Scientist: The target is a bacterial DapH/DapD/GlmU-related protein: MFDVSTKLPENDSPVIIESDVWVGCNVTILKGVTIGRGAVVAAGSVVTKSVERYSIVGGVPAKKIKSRFNIDEIRLHEKALFRE

The starting minibinder is: SPPIRLDEDTRLRPEKRAKNEFAILDDDGNVVAVYDKKTGTLRFEAAVEIPRTLRVSPDDDGGVEITFSQ

The two are predicted to dock like this:
């Protein structure tokens, strides 16, 4: 088990990027933001708030453009992706 | 903390720190991120600037593949 190092006592506002994420070029992600699984961030965006799983966001500040999949498509996608 | 910039010359090197945890090091040996294999998440302790396209995808071993492209 990796012991948590205390040599980096940063604030509690990390940037988290989940799996199956695509971030376009020239993107800035501010602290405290989580990029949810399957999300797409358009090039040139500044992401100031967490991004919902399987959404496409863009702009300055980034806003949700659309969802990639409906709920059934998410289930099929994840079944194929994780082979369970 | 100043932003973490993942420019095109940054080579990221994983270093196992625990069964399900890897430190992600830059060319200078600085820890820029921590990958948690159990949750499939990449954690940065500061804002992140991504000049090139970044893909974070699962790999064949239940881990993560991190790629940058023009």
């Amino acid at each position: 088990m990796f012991d948590v190092s205390t040599k980096l006592p940063e604030n509690d506002s990390p940037v988290i990027i989940e799996s199956d994420v695509w971030v376009g070029c020239n993107v800035t992600i501010l602290k405290g933001v989580t990029i949810g699984r399957g999300a797409v961030v358009a090039a040139g965006s500044v992401v100031t708030k967490s991004v919902e799983r399987y959404s496409i966001v863009g702009g300055v500040p980034a806003k949700k453009i659309k969802s990639r999949f409906n709920i059934d498509e998410i289930r099929l996608h994840e079944k194929a992706l994780f082979r369970e | 903390s100043p932003p973490i910039r993942l420019d095109e010359d940054t080579r990221l090197r994983p270093e196992k720190r625990a069964k399900n945890e890897f430190a992600i090091l830059d060319d200078d040996g600085n820890v820029v991120a921590v990958y948690d294999k159990k949750t499939g998440t990449l954690r940065f302790e500061a804002a992140v600037e991504i000049p090139r396209t970044l893909r974070v995808s699962p790999d064949d071993d239940g881990g993560v593949e991190i790629t940058f492209s023009q």

Colleague: All structures and outcomes here are computed predictions, not measurements.

Scientist: What does changing the binder's leucine 54 to tyrosine do?

Colleague: It ranks worse. Leu54 lies against target Val23, and their backbones hydrogen-bond. Tyrosine loses both contacts and only grazes target Val21, while binder Val56 loses contacts too. The ring may be too bulky to let the strands pair closely.

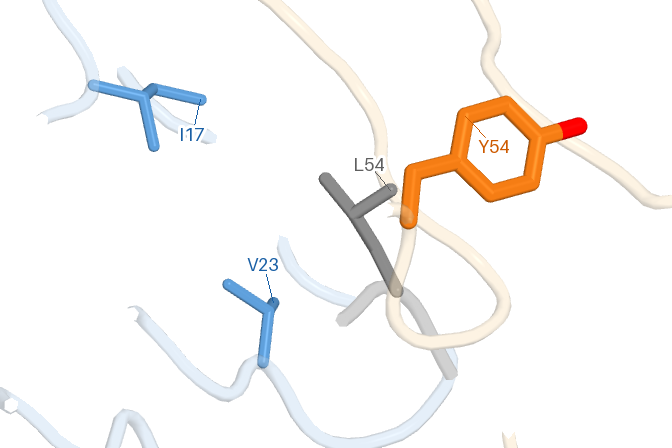
Leucine 54 to tyrosine, with the old side chain gray, the new one orange, and target Ile17 and Val23 blue. The close-ups each come from a single predicted structure, whose polar contacts are dashed; the text counts only contacts that most of the models share.

Scientist: What about threonine 41 to isoleucine, leucine 42 to phenylalanine and isoleucine 50 to tyrosine?

Colleague: Predicted affinity falls, and the binder docks differently. Residue 41 moves from target Ile16 to Leu30. Backbone pairing switches from target Ile17 to Ile29 for residue 42, and from Asn26 and Val27 to Asp20 for residue 50.

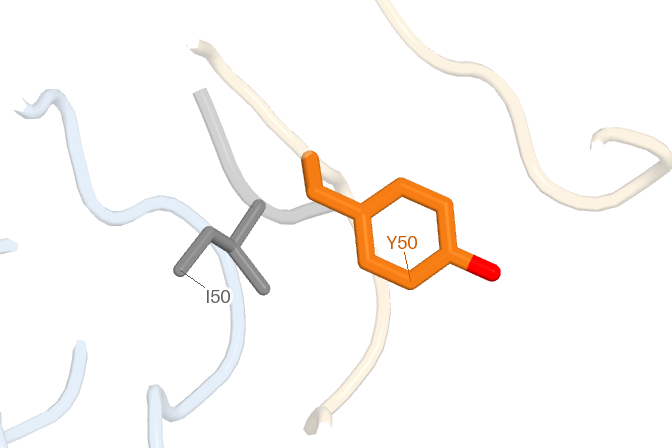
Isoleucine 50 to tyrosine, with the old binder overlaid on the new pose and no target residue near enough to draw.

Scientist: And lysine 19 to phenylalanine with leucine 42 to lysine?

Colleague: That pair is expected to hurt. Loop residue 19 has no lasting target contact either way. Residue 42, now charged, trades its backbone bond with target Ile17 for one with Val23 in another pose.

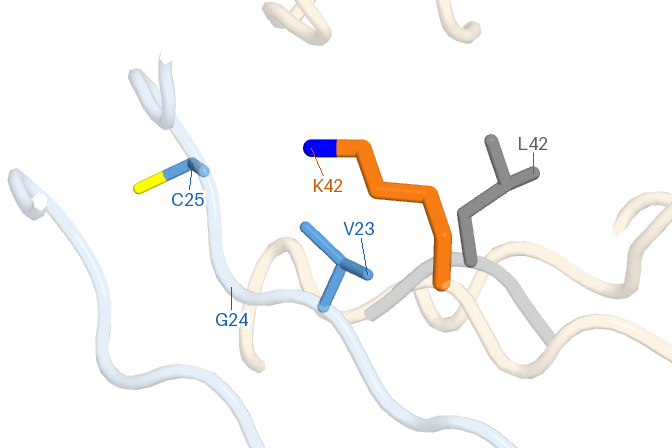
Leucine 42 to lysine near target Val23, Gly24 and Cys25, with the old binder overlaid on the new pose.

Scientist: This round takes glycine 40 to alanine, leucine 42 to valine and phenylalanine 44 to lysine.

Colleague: It ranks far worse, and the binder cannot be placed reliably. In the baseline, these residues bond to the target backbone at Ser19, Ile17 and Val15. Phe44 also covers target Val15 and Ile17, where burying a charge could be costly, though that mutation isn't isolated.

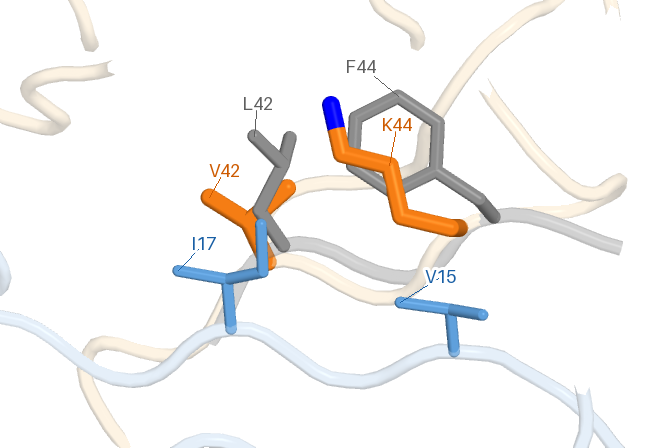
Phenylalanine 44 to lysine and leucine 42 to valine, overlaid on the earlier pose beside target Val15 and Ile17.

Scientist: How about arginine 43 to leucine, phenylalanine 44 to tyrosine and alanine 47 to leucine?

Colleague: They are computed to be strongly unfavorable. The original residues touch the target's nonpolar Pro14, Val15, Ile17 and Leu30. No trustworthy pose emerges, so there are no new contacts to explain the loss.

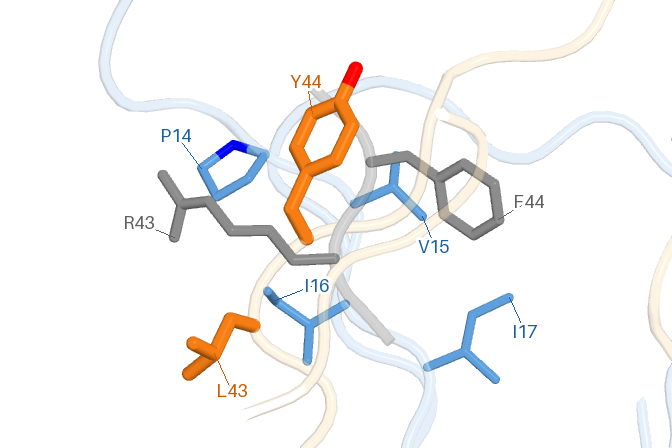
Phenylalanine 44 to tyrosine and arginine 43 to leucine, overlaid on the earlier pose beside target Pro14 through Ile17.

Scientist: And alanine 47 to aspartate with isoleucine 50 to valine?

Colleague: Predicted affinity rises, making this the baseline. Asp47 stays against target Leu30 and adds a hydrogen bond to the Lys31 backbone, which alanine's methyl cannot do. The smaller Val50 keeps its backbone pairing and touches target Val27 as well as Val23. Binder Thr53 also gains a bond to the target's Cys25 backbone. Either mutation could be responsible.

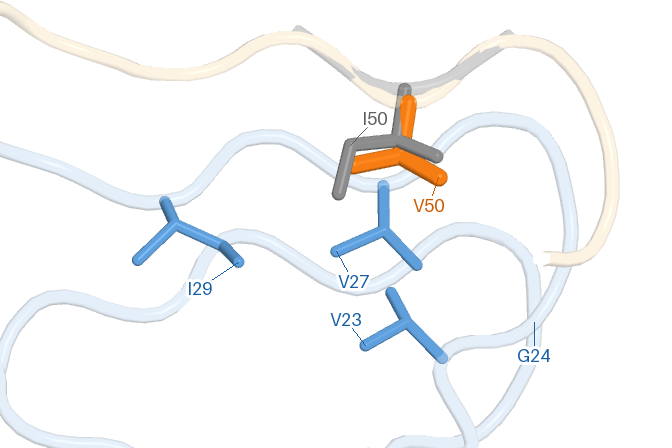
Isoleucine 50 to valine among target Val23, Gly24, Val27 and Ile29.

Scientist: From there, leucine 42 to asparagine and phenylalanine 44 to isoleucine?

Colleague: That comes out far behind in the prediction. Both original side chains rest on target Ile17. Now the binder repositions, with Asn42 pairing to target Val23, and Ile44 to Asp20 and Val21. Less nonpolar bulk may undermine the earlier alignment.

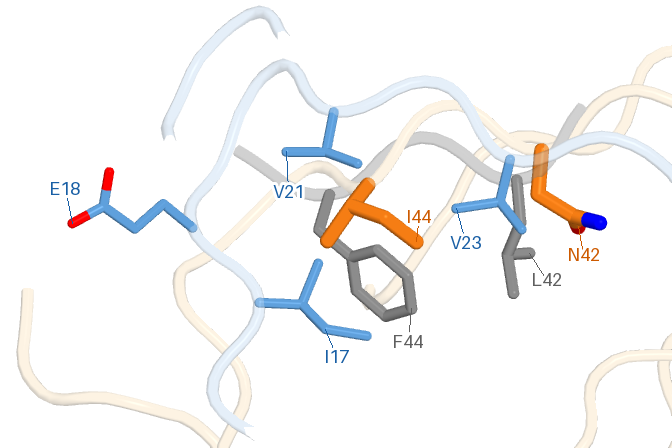
Phenylalanine 44 to isoleucine and leucine 42 to asparagine near target Ile17, Glu18, Val21 and Val23, with the old binder overlaid on the new pose.

Scientist: What of valine 31 to alanine, leucine 54 to glutamate and aspartate 60 to serine?

Colleague: Predicted affinity falls sharply. Glu54 loses the backbone bond and close fit with target Val23, plausibly because a charge suits that nonpolar spot poorly. Ala31 also retains little contact with target Leu8, and Ser60 loses a faint one with Glu84.

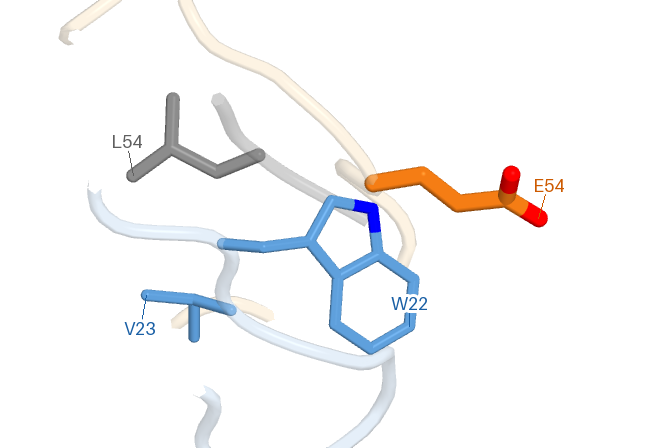
Leucine 54 to glutamate beside target Trp22 and Val23.

Scientist: And leucine 42 to tryptophan with valine 48 to methionine?

Colleague: They are expected to hurt badly. Both keep their backbone bonds, and Met48 reaches target Ile17, but Trp42 loses leucine's side-chain contact there. The pose shifts, parting binder Phe44 from the target's Val15 side chain, which suggests crowding.

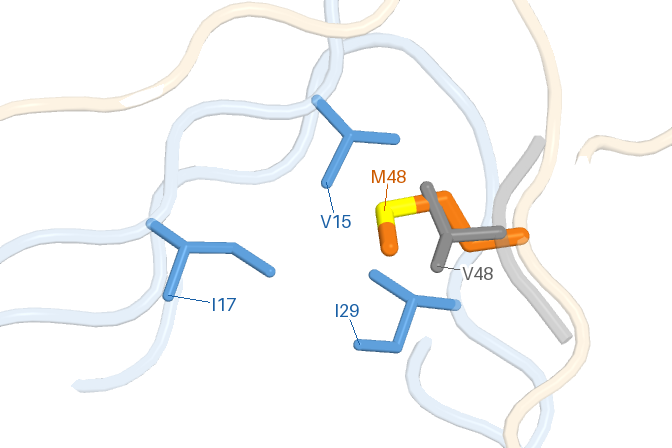
Valine 48 to methionine among target Val15, Ile17 and Ile29.

Scientist: What about leucine 54 to methionine alone?

Colleague: It ranks better and joins the baseline. The backbone bond and side-chain contact with target Val23 persist, so the contacts don't explain the gain. Perhaps a flexible, unbranched nonpolar chain settles in more comfortably.

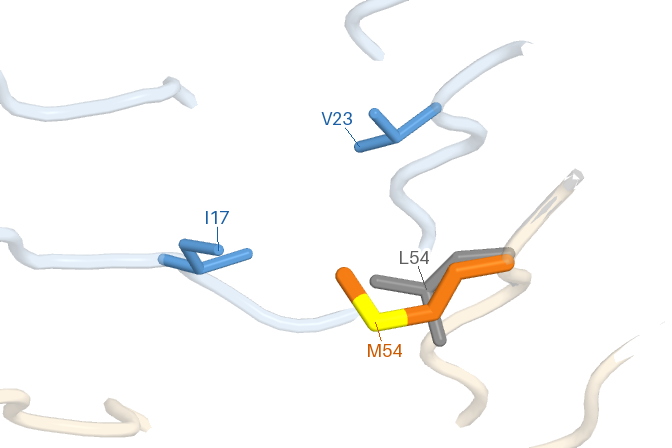
Leucine 54 to methionine beside target Ile17 and Val23.

Scientist: Then glutamate 45 to aspartate, threonine 53 to serine and arginine 55 to methionine?

Colleague: Predicted affinity is about level, so the baseline stays. Residue 45 leaves target Leu8 and the like-charged Glu10 for Asn11. Ser53 retains a hydroxyl and the bond to target Cys25, while Met55 lies along target Trp22 as arginine does.

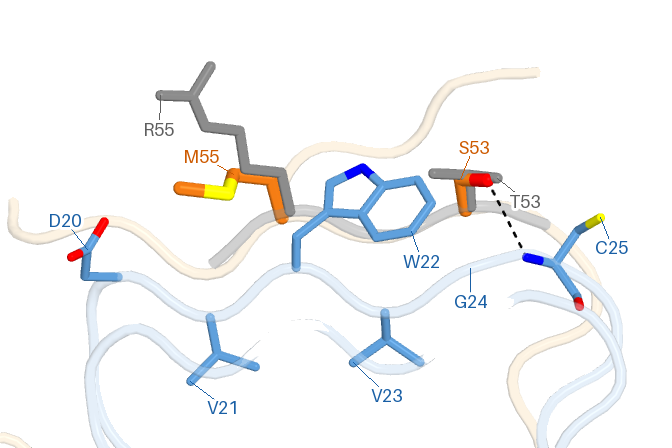
Threonine 53 to serine and arginine 55 to methionine along target Asp20 through Cys25.

Scientist: And threonine 41 to serine?

Colleague: It ranks about the same and isn't kept. Without the methyl, the residue exchanges target Ile16 for Glu18, apparently an even trade.

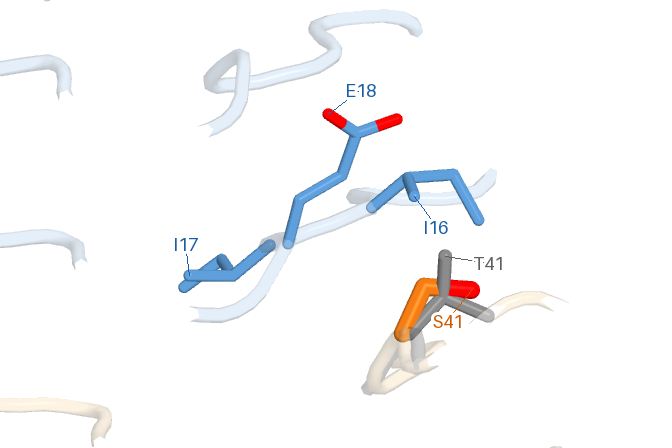
Threonine 41 to serine near target Ile16, Ile17 and Glu18.

Scientist: This round has proline 51 to asparagine, arginine 52 to alanine and phenylalanine 68 to leucine.

Colleague: It comes out ahead in the prediction, and all three carry forward. The contacts don't show why. Residue 51 loses its backbone bond to target Asn26, and binder Thr53 its bond to target Cys25. Residue 52 only skims the target before and after, and 68 has no stable contact with it.

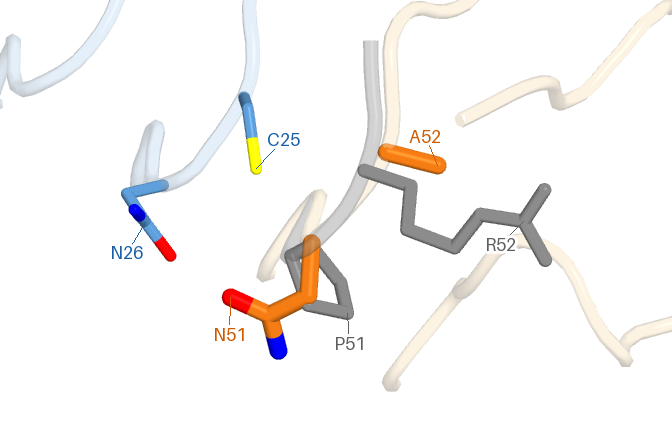
Arginine 52 to alanine and proline 51 to asparagine near target Cys25 and Asn26.

Scientist: What about valine 48 to tryptophan, asparagine 51 to leucine and threonine 53 to aspartate?

Colleague: They are computed to be very unfavorable. In a rearranged complex, Trp48 pairs with target Ile17 instead of Ile29. Residues 51 and 53 leave the vicinity of target Cys25, the former for Pro14 and the latter for Leu30 and Lys31. Tryptophan may overfill valine's place.

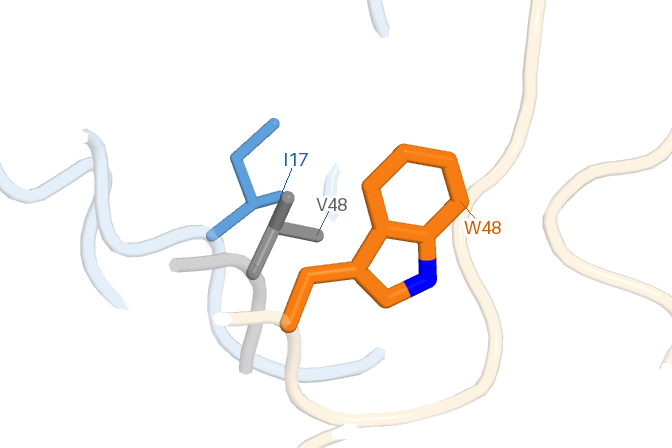
Valine 48 to tryptophan near target Ile17, with the old binder overlaid on the new pose.

Scientist: And alanine 52 to arginine with methionine 54 to leucine?

Colleague: Those reversions rank worse. Both positions keep their contacts, though binder Glu45 now sits near the similarly negative target Glu10. The loss fits methionine's earlier advantage, but arginine may contribute.

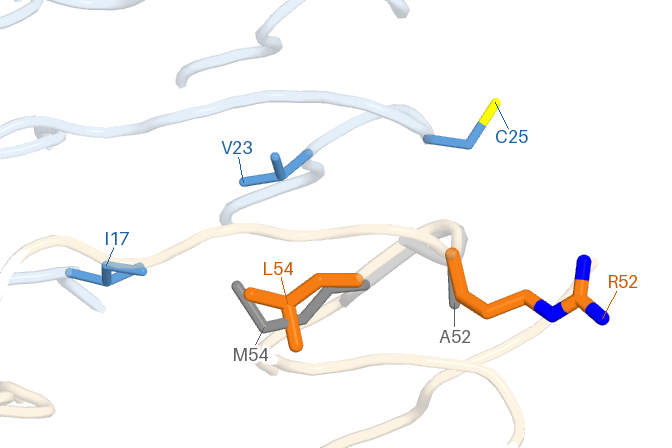
Methionine 54 to leucine and alanine 52 to arginine near target Ile17, Val23 and Cys25.

Scientist: How does arginine 55 to aspartate fare?

Colleague: Predicted affinity hardly moves, and the baseline stands. Arginine leans on target Trp22, whereas the shorter aspartate just brushes it and Val21. Neither that contact nor the positive charge seems essential.

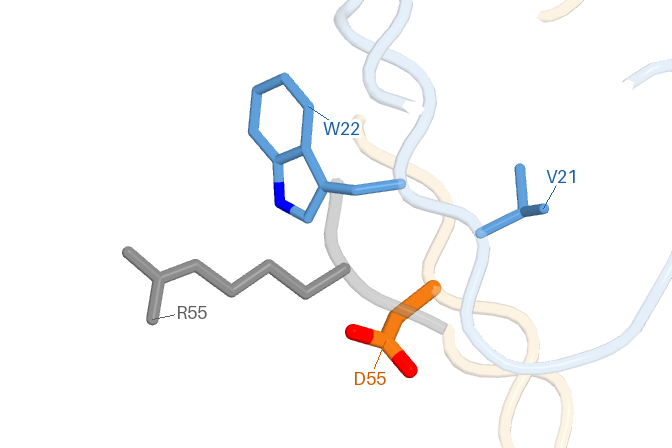
Arginine 55 to aspartate beside target Val21 and Trp22.

Scientist: Which design is best overall?

Colleague: The one carrying Asp47, Val50, Asn51, Ala52, Met54 and Leu68. It ranks far better than the start, with a confidently predicted interface: SPPIRLDEDTRLRPEKRAKNEFAILDDDGNVVAVYDKKTGTLRFEADVEVNATMRVSPDDDGGVEITLSQ

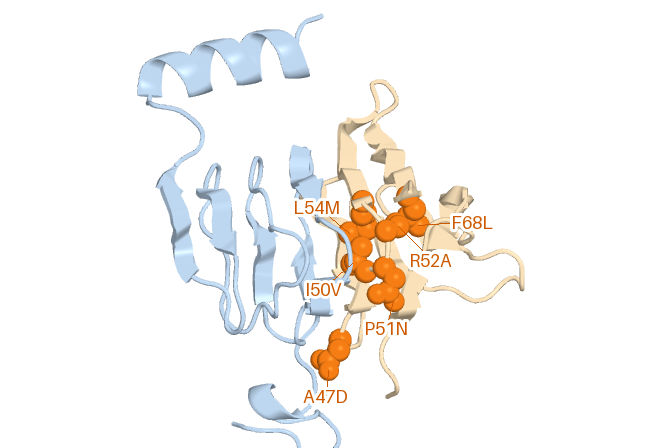
The final complex, with the target pale blue, the binder pale orange, and side chains that differ from the start as orange spheres.

Scientist: So what does this target want from a binder?

Colleague: The predictions favor strands that pair with its backbone and cover its Val15, Ile17 and Val23 with nonpolar side chains. Binder Leu42, Phe44, Val48, Val50, Met54 and Val56 carry that interface, though Val56 is never varied. Position 54 gives the clearest preference: methionine over leucine, and leucine over tyrosine. A hydrogen-bonding aspartate at 47 and a compact valine at 50 are favored together, as are Asn51, Ala52 and Leu68 as a group. Positions 41 and 55 tolerate the substitutions tried.

The predictions argue against charged or polar replacements at 42, 44 and 54, and aromatic rings at 42, 48, 50 and 54. Most of those warnings come from combined mutations, so the blame on any one position remains an inference.